# Substitutions in an antibody Fv against a bacterial GIY-YIG domain protein

The target is a bacterial GIY-YIG domain-containing protein. The site is mostly helical, with adjoining loops and a bit of strand, and it mixes charged side chains with tryptophans.

Target sequence: MKQPCVYLLASGFHGTLYLGVTTDLIRRIDQHKRNLVAGFTRRYHVHTLVWYEQHPTLDSAIPREKALKQWKRAWKIELIEQNNPRWLDLYPGLL

Starting Fv: VH: QVQLVQSGAEVKKPGSSVKVSCKASGGTSSIKLFHWVRQAPGQGLEWIGRIDADDGVTNYNQKFKGRATITADKSTSTAYMELSSLRSEDTAVYYCARPNLTIQEQLAYWGQGTLVTVSS VL: QIQLTQSPSSLSASVGDRVTITCSASSSVSLLYWYQQKPGKAPKAWIYYGSGLESGVPSRFSGSGSGTDYTLTISSLQPEDFATYYCQQYDDNIFTFGGGTKVEIK

Co-folded model of the target and the binder:
């Protein structure tokens, strides 16, 4: 899927969050998952796709990502839980 | 759907204070942000400040620091804005406003406004 | 604090005209928004992130810009578009509004 996306990864339910932006969500999440599996066992395992948002262009995705970086953690959690209250991995549904 | 209902119009003398209330109803979001924005007759919008009613944290426009005090009562979903040392140039409609869930940086819901008139 | 300067402060235009409104920031901003306000009513959220249209906003409206200079354009002005338009920026929990641009019937 080659559309700009803003996304949140989590290390688990209510775990550590990672915010990113990409033009190819499937490829980018696969890279995150492979690096964590192939890399260090002692690092944060932030690889579960818990939220994403498709954008028509980077001109809208980049400001959105910058806005979300300034949000309180609680606001990001409510954004996730609006449609994914159990923090399920959304990556399989992309394939 | 969030609804914001404000207290009624007030007439004040210079040097006094005014306290405007804003009661929120509807919606189930845990986000409890209240903003205050004023508009003098024939003039533009001016942001006063905001409060997060969950933790009481406030942020103010530098212009109003020392004169404006924003408070909230989480149990009644009500925010308050008090402006002290009133002058004639403080005559304005005072709005409370809140963002929606998905864009916290833009004010989506607005109260009806409260006219505060400062005259001698 | 970042200051926003809108230009022009007012303009007169006819139905069908192309209208362009500018918003200039005192320093670079990336989170810029627009509102439409009609007399006696509260403002309505109109454009987000400089270019995104809020739900219900006609496609004749567009927003563009980056850094310090942003524009709102109406490609073919309609009777319902006569209003005052405000830009707004957000940075680190602080909001700033521009002074507004009033669009009037000629």
């Amino acid at each position: 899927m080659k559309q700009p996306c803003v996304y949140l990864l989590a290390s688990g339910f209510h775990g550590t969050l990672y915010l990113g932006v990409t033009t190819d969500l499937i490829r980018r999440i696969d890279q995150h998952k492979r690096n964590l599996v192939a890399g260090f066992t002692r690092r944060y395992h932030v690889h579960t796709l818990v939220w994403y948002e498709q954008h028509p262009t980077l001109d809208s995705a980049i400001p959105r990502e910058k806005a979300l970086k300034q949000w309180k953690r609680a606001w990001k959690i409510e954004l996730i839980e609006q449609n994914n209250p159990r923090w399920l991995d959304l990556y399989p549904g992309l394939l | 759907q969030v609804q914001l209902v404000q207290s009624g119009a007030e007439v004040k003398k210079p040097g006094s204070s005014v306290k405007v209330s804003c009661k929120a109803s509807g919606g189930t979001s845990s986000i409890k942000l209240f903003h205050w924005v004023r508009q003098a007759p024939g003039q533009g919008l001016e942001w006063i400040g905001r409060i997060d009613a969950d933790d009481g944290v406030t942020n103010y426009n530098q212009k109003f620091k020392g004169r404006a005090t924003i408070t909230a009562d989480k149990s009644t979903s009500t925010a308050y804005m008090e402006l002290s040392s009133l002058r004639s140039e403080d005559t304005a409609v005072y709005y409370c406003a809140r963002p929606n869930l998905t864009i916290q940086e833009q004010l989506a819901y607005w109260g009806q406004g409260t006219l505060v008139t400062v005259s001698s | 604090q970042i200051q926003l300067t809108q230009s022009p402060s007012s303009l007169s235009a006819s139905v069908g005209d192309r209208v362009t409104i500018t918003c200039s920031a005192s320093s670079s901003v990336s989170l810029l928004y627009w509102y439409q306000q009609k007399p006696g009513k509260a403002p309505k959220a109109w454009i987000y992130y400089g270019s995104g249209l809020e739900s219900g906003v006609p496609s004749r409206f567009s927003g563009s810009g980056s850094g310090t200079d942003y524009t709102l354009t109406i490609s073919s002005l309609q009777p319902e578009d006569f209003a005052t338009y405000y830009c707004q920026q957000y940075d680190d929990n602080i909001f700033t509004f521009g002074g507004g641009t009033k669009v009037e019937i000629k």

All structures and effects on binding here are computed, and none has been tested experimentally. Numbering runs sequentially along each chain and follows no antibody scheme. Binder residues are labeled VH or VL.

At the start, VH sits against target Trp71, Lys72, Trp75 and Glu78, while VL covers target Pro63 and Gln70. Both chains reach target Arg64 and Ala67. Each mutant is made from the running best, initially the starting Fv.

## Charged positions and the edge of CDR-L1

Applied to the running best, VH D52K is predicted to strongly disfavor binding. VH Asp52, in CDR-H2, forms a salt bridge with target Lys72. Lysine would put like charges together, which is the likely problem, although the mutant cannot be placed reliably enough to confirm it.

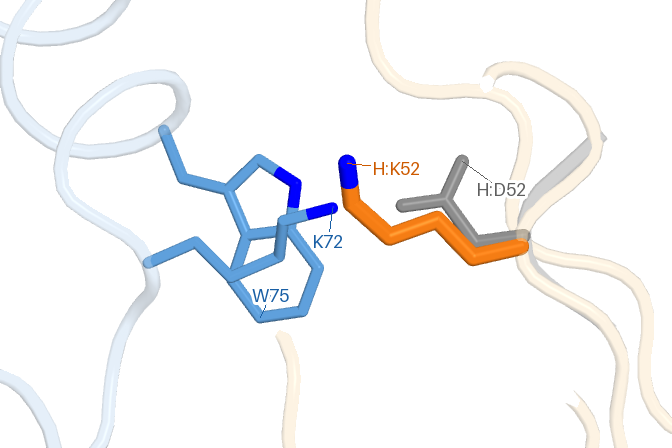
VH D52K laid onto the earlier pose near target Lys72 and Trp75, with the old side chain gray, the new one orange and target residues blue. Here and below, any dashes link polar atoms that lie close in one sampled model; some don't hold up in repeat predictions, and the text doesn't count them.

In the VL S30E variant, the modeled bond with the target is far weaker than in the running best. VL Ser30, in CDR-L1, only grazes target Pro63 and Lys66. You might expect glutamate to pair with that lysine, but the mutant has no dependable pose, so contacts cannot explain the loss.

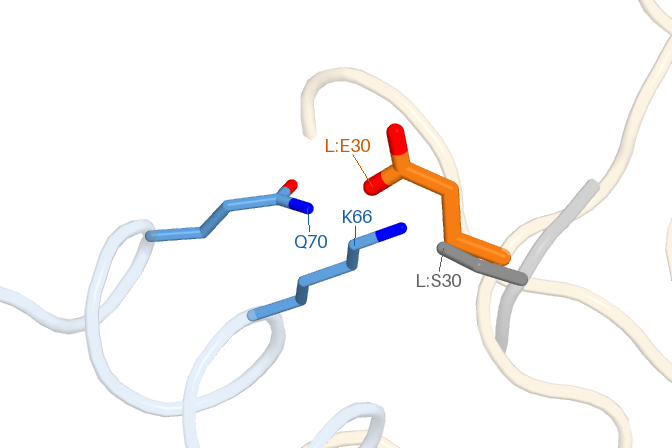
VL S30E laid onto the earlier pose, with target Lys66 and Gln70.

Predicted binding after VH D55E is on par with that of the running best. Glutamate keeps this CDR-H2 position's salt bridge to target Lys72 and adds packing against it. The flexible lysine apparently accommodates either length of acid. With nothing gained, VH Asp55 stays.

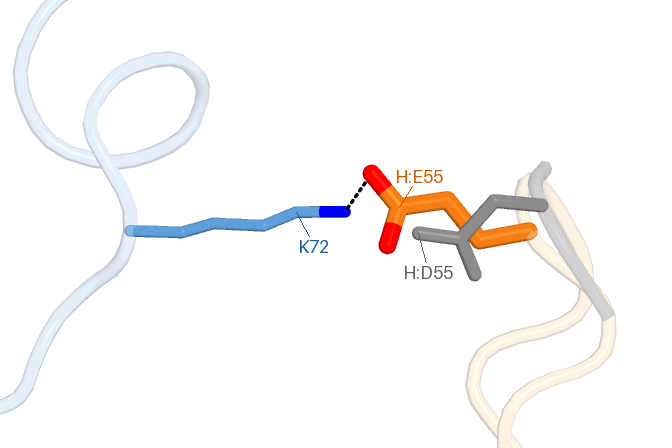
VH D55E beside target Lys72.

VH E105Y is expected to weigh heavily against binding. In CDR-H3, VH Glu105 rests against target Ala67 and hydrogen-bonds to target Trp71. A carboxylate is a good acceptor for an indole NH, and a bulky phenol may not fit the same space. The mutant's pose is too uncertain to check this.

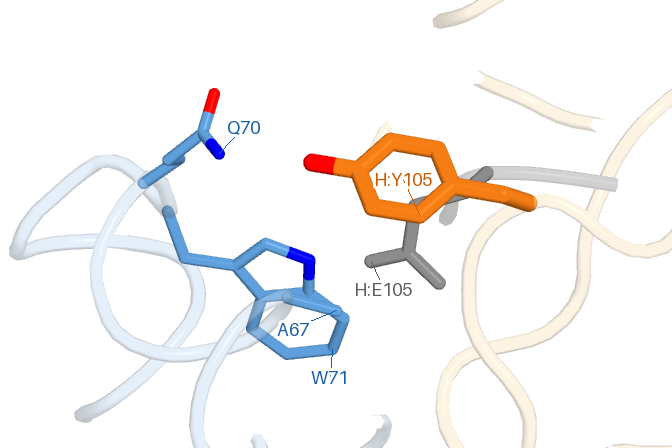
VH E105Y with target Ala67, Gln70 and Trp71.

In the VL L31Y variant, the computed association is weaker than in the running best. VL Leu31 lies against target Pro63 and Ala67. Tyrosine packs against target Ser60 and Pro63 and hydrogen-bonds to the serine's backbone, but elsewhere VH Leu33 loses target Trp75. The larger ring may shift the Fv at a cost the new bond cannot repay. The starting Fv remains the running best.

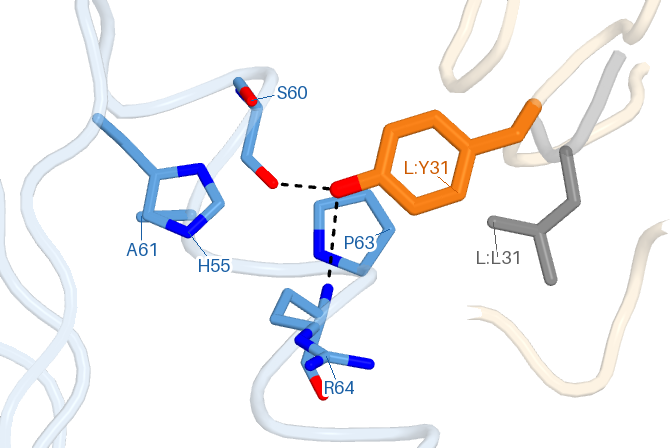
VL L31Y near target Ser60, Pro63 and Arg64, with the old binder laid onto the new pose.

## CDR-H3 at the tryptophans

Binding after VH Q104L is predicted to be better than that of the running best. Glutamine contacts target Trp71, whereas leucine reaches both Trp71 and Trp75. A branched hydrocarbon plausibly suits these rings because it covers them without burying a polar amide. This substitution is carried forward.

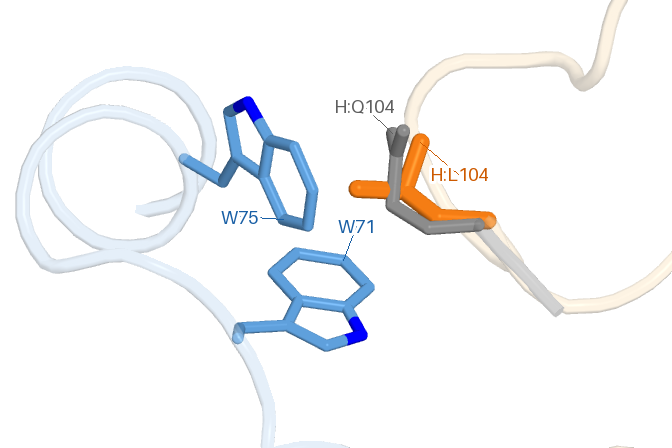
VH Q104L with target Trp71 and Trp75.

## The VL side of the interface

Applied to the new running best, VL S30G strongly favors predicted binding. Like the serine, glycine hardly engages the target, just brushing Asp59 and Pro63. The larger changes are elsewhere: VH Thr102 gains a hydrogen bond to target Gln82, and VH Glu105 gains a salt bridge to target Arg64 and packing against target Trp71. In exchange, VL Leu31 leaves target Ala67 and VL Tyr49 leaves target Pro63.

My reading is that removing the side chain, or freeing the backbone, lets the Fv settle differently. VL Gly30 joins VH Leu104 in the running best.

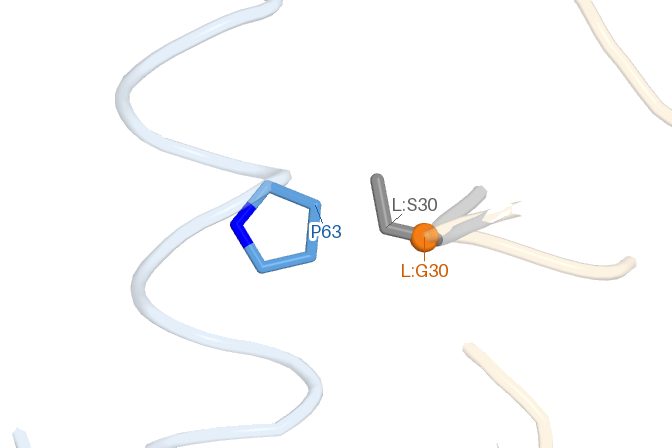
VL S30G near target Pro63, with the old binder laid onto the new pose.

With VL G30W, the modeled hold on the target is weaker than in the running best. Tryptophan adds packing against target Ile62 and Lys66, and the contacts given up with glycine return. However, VH Thr102 loses target Gln82, and VH Glu105 loses its bridge to target Arg64 and its packing on target Trp71. This reversal supports the idea that a side chain here obstructs the preferred seating.

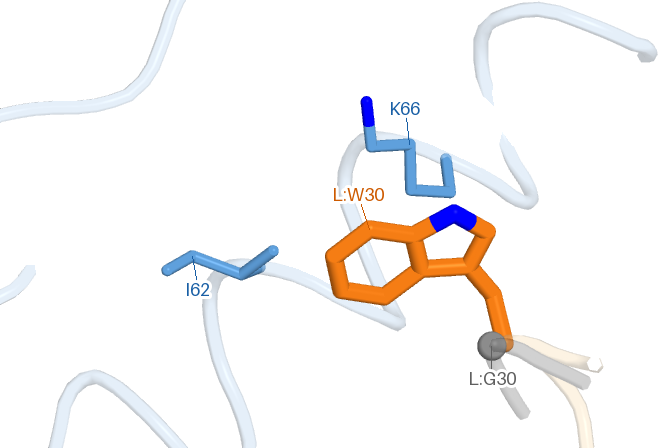
VL G30W near target Ile62 and Lys66, with the old binder laid onto the new pose.

Expected binding after VL L31G is worse than that of the running best. VL Leu31 now lies across target Ser60, Pro63 and Arg64, while glycine only skims the proline. The VH Thr102 bond to target Gln82, the VH Glu105 bridge to target Arg64 and a VL Tyr49 bond to target Glu53 also disappear, despite some new packing elsewhere. The leucine's bulk seems to support this polar network, and it stays.

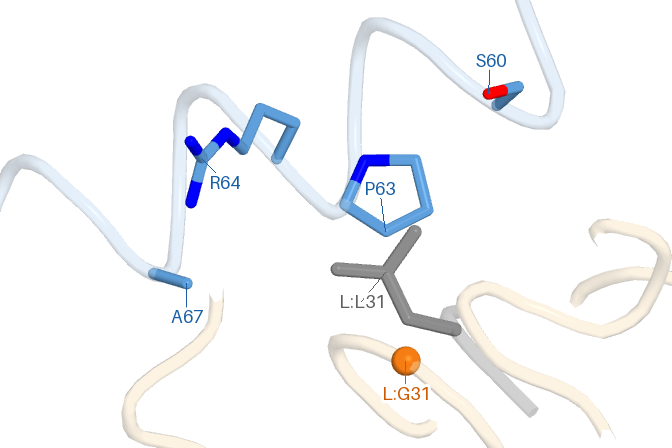
VL L31G with target Ser60, Pro63, Arg64 and Ala67.

Introducing VL Y49Q is predicted to disfavor binding sharply. In CDR-L2, VL Tyr49 hydrogen-bonds to target Glu53 and Arg64 and packs against both, as well as target His55. Glutamine makes only glancing contact with them. Although it can form hydrogen bonds, it probably lacks the reach and flat surface needed here.

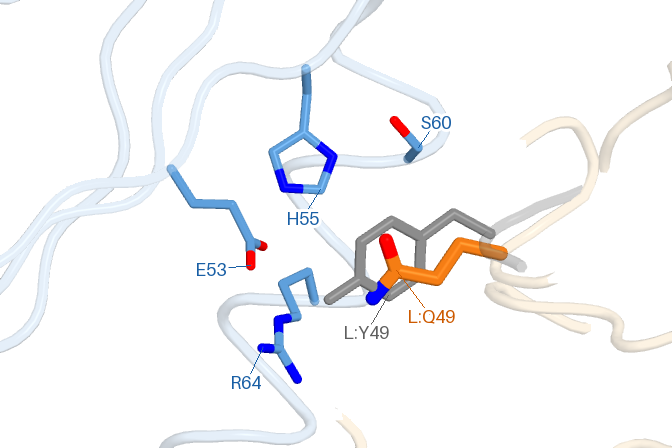
VL Y49Q with target Glu53, His55, Ser60 and Arg64.

## CDR-H3 and CDR-H1 along the helices

In the VH T102S variant, the computed interaction is weaker than in the running best. Both residues hydrogen-bond to target Gln82 and, through the backbone, to target Arg64, so the contacts do not explain the difference. Threonine's extra methyl may help fix the local conformation.

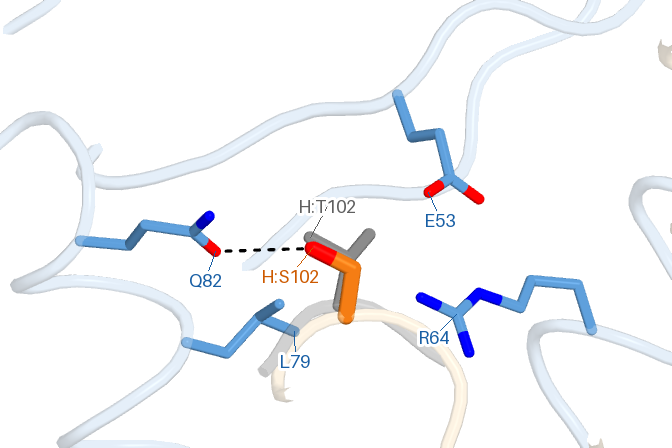
VH T102S with target Glu53, Arg64, Leu79 and Gln82.

Modeled binding after VH I103L is far worse than that of the running best. VH Ile103 scarcely meets target Arg64, and leucine has no persistent target contact. Its neighbors change, though: VH Leu101 and Thr102 gain packing on target Leu79, while VH Thr102 loses its bond to target Gln82 and VH Glu105 lets go of target Trp71. I suspect the beta-branched isoleucine helps shape CDR-H3.

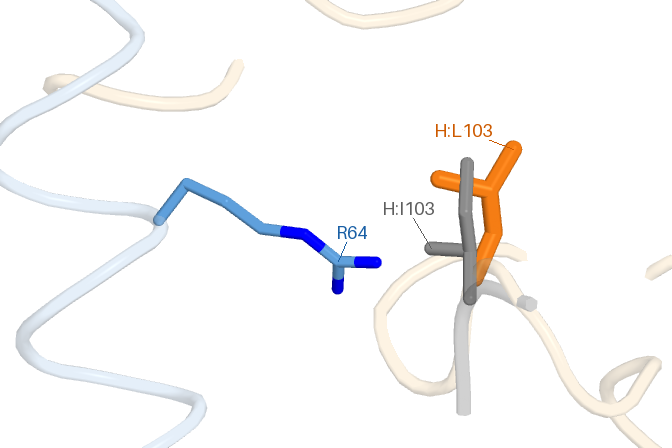
VH I103L near target Arg64.

Applied to the running best, VH I31L is expected to strongly disfavor binding. In CDR-H1, isoleucine packs against target Trp75 and Glu78, while leucine keeps only the tryptophan. VH Leu101 picks up target Trp71, Trp75 and Leu79, and VH Glu105 again loses target Trp71. The change in branching appears to spread into CDR-H3, and the substitution is dropped.

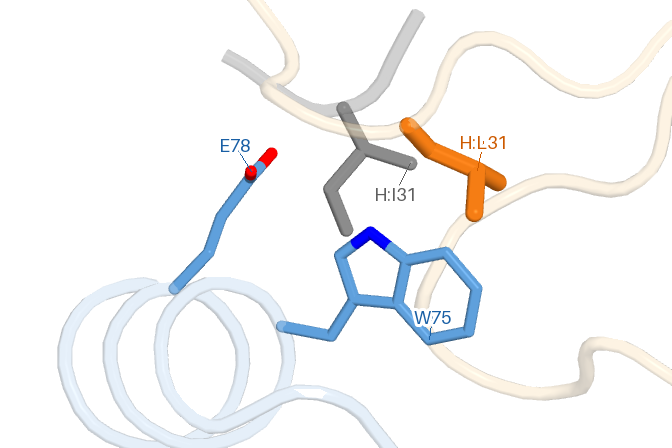
VH I31L with target Trp75 and Glu78.

In the VH L101P variant, the predicted bond with the target is stronger than in the running best. Proline packs against target Glu78 and Gln82 just as leucine does, and VH Ile31 recovers a backbone hydrogen bond to target Glu78 seen in the starting Fv. The compact ring may steady CDR-H3 or leave CDR-H1 more room. VH Pro101 is carried forward.

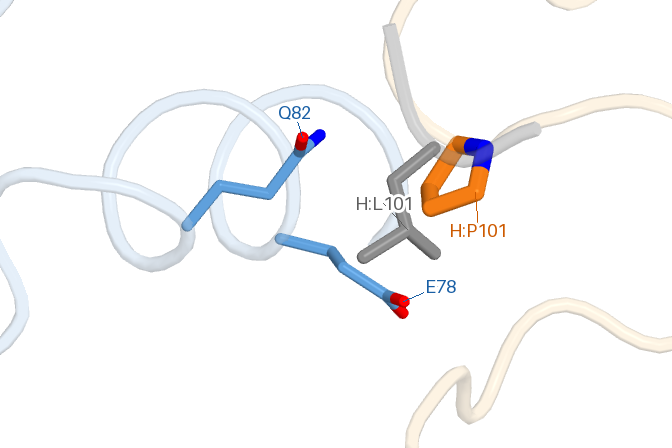
VH L101P with target Glu78 and Gln82.

Computed binding after VH P101R is about level with that of the running best. Arginine keeps the packing on target Gln82 and meets target Glu78 through a salt bridge instead. That charge pairing may make up for whatever proline's shape provides. The running best keeps proline.

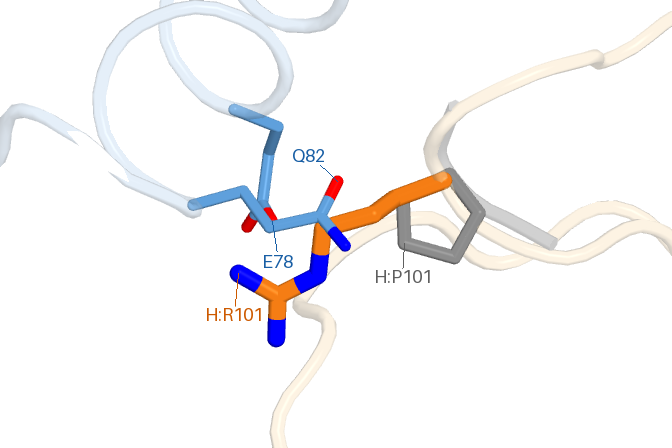
VH P101R with target Glu78 and Gln82.

Applied now alongside VH Pro101, VH I31L is predicted to be binding-neutral. Leucine lacks isoleucine's backbone hydrogen bond to target Glu78, but this time it packs against both target Trp75 and Glu78, and VH Glu105 keeps its contacts. The two backgrounds differ only at VH position 101, so tolerance of this substitution appears to depend on that residue. VH Ile31 stays.

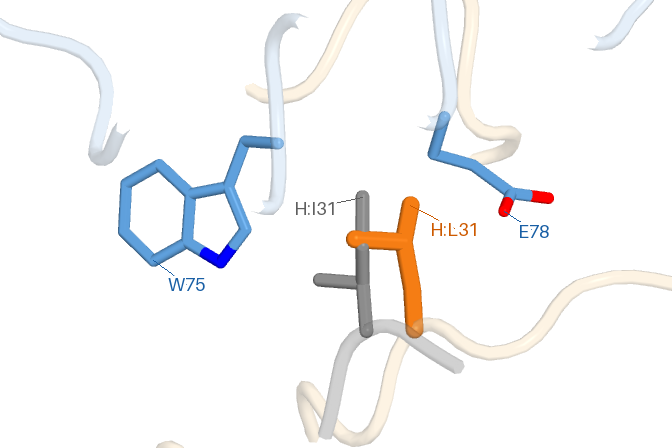
VH I31L beside target Trp75 and Glu78.

## Packing positions in CDR-L1 and CDR-H3

In the VL L31D variant, the modeled association is weaker than in the running best. Leucine's packing on target Ser60, Pro63 and Arg64 dwindles to faint contact with these and target Asp59. VH Pro101 also loses target Glu78 and VH Thr102 its bond to target Gln82, though VH Glu105 gains target Ala67. Together with the tyrosine and glycine mutants, this suggests a preference for a medium-sized nonpolar side chain.

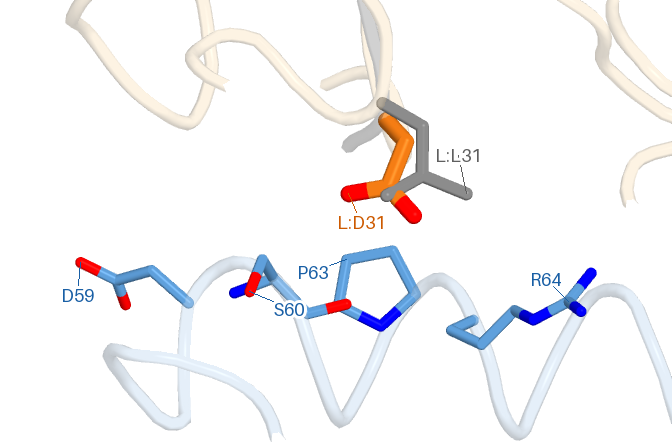
VL L31D with target Asp59, Ser60, Pro63 and Arg64.

Predicted binding after VH L104Q is far worse than that of the running best. The restored glutamine touches target Trp71 and Trp75, as leucine does. However, VH Ile31 loses target Glu78 and VH Glu105 loses its hydrogen bond to target Trp71, while VH Ser30 forms new ones to target Ala74 and Trp75. Reaching both rings is apparently not enough, and leucine's nonpolar character probably matters.

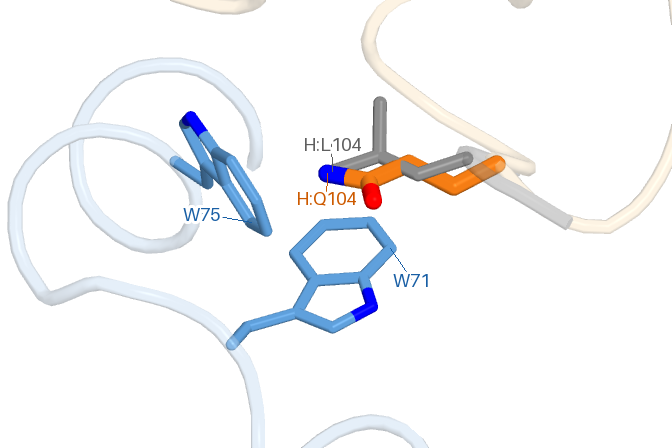
VH L104Q with target Trp71 and Trp75.

## The whole interface

The top-ranked design in the series combines VH L101P, VH Q104L and VL S30G. Its interface is modeled with confidence, and its predicted binding is far better than that of the starting Fv.

Final Fv: VH: QVQLVQSGAEVKKPGSSVKVSCKASGGTSSIKLFHWVRQAPGQGLEWIGRIDADDGVTNYNQKFKGRATITADKSTSTAYMELSSLRSEDTAVYYCARPNPTILEQLAYWGQGTLVTVSS VL: QIQLTQSPSSLSASVGDRVTITCSASSSVGLLYWYQQKPGKAPKAWIYYGSGLESGVPSRFSGSGSGTDYTLTISSLQPEDFATYYCQQYDDNIFTFGGGTKVEIK

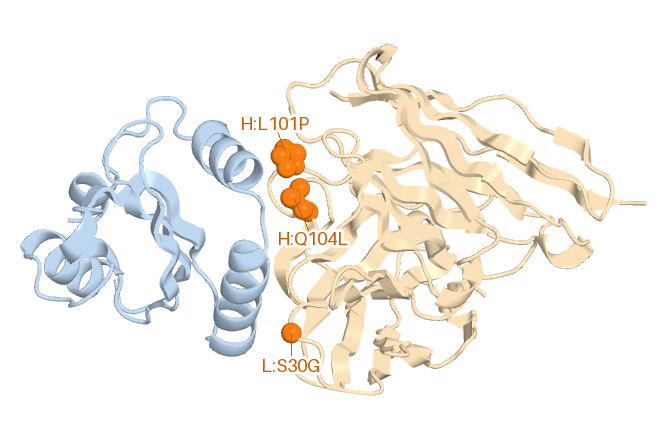
The final complex, with the target pale blue, the binder pale orange and the side chains that differ from the start as orange spheres.

For packing, the predictions favor leucine at VH 104 against target Trp71 and Trp75, and leucine at VL 31 over target Pro63. Around target Arg64 they favor a polar network of VL Tyr49, VH Thr102 and VH Glu105, which also reach target Glu53, Gln82 and Trp71, respectively. Target Lys72 is best met by acids: aspartate at VH 52 and either aspartate or glutamate at VH 55. Near target Glu78, proline or arginine suits VH 101, and isoleucine is the safer choice at VH 31.

The predictions also favor VL Gly30 and VH Ile103, although neither makes much contact. They argue against a positive charge facing target Lys72, added side chains at VL 30, polar replacements for the packing leucines, and local contacts gained at the expense of the CDR-H3 network.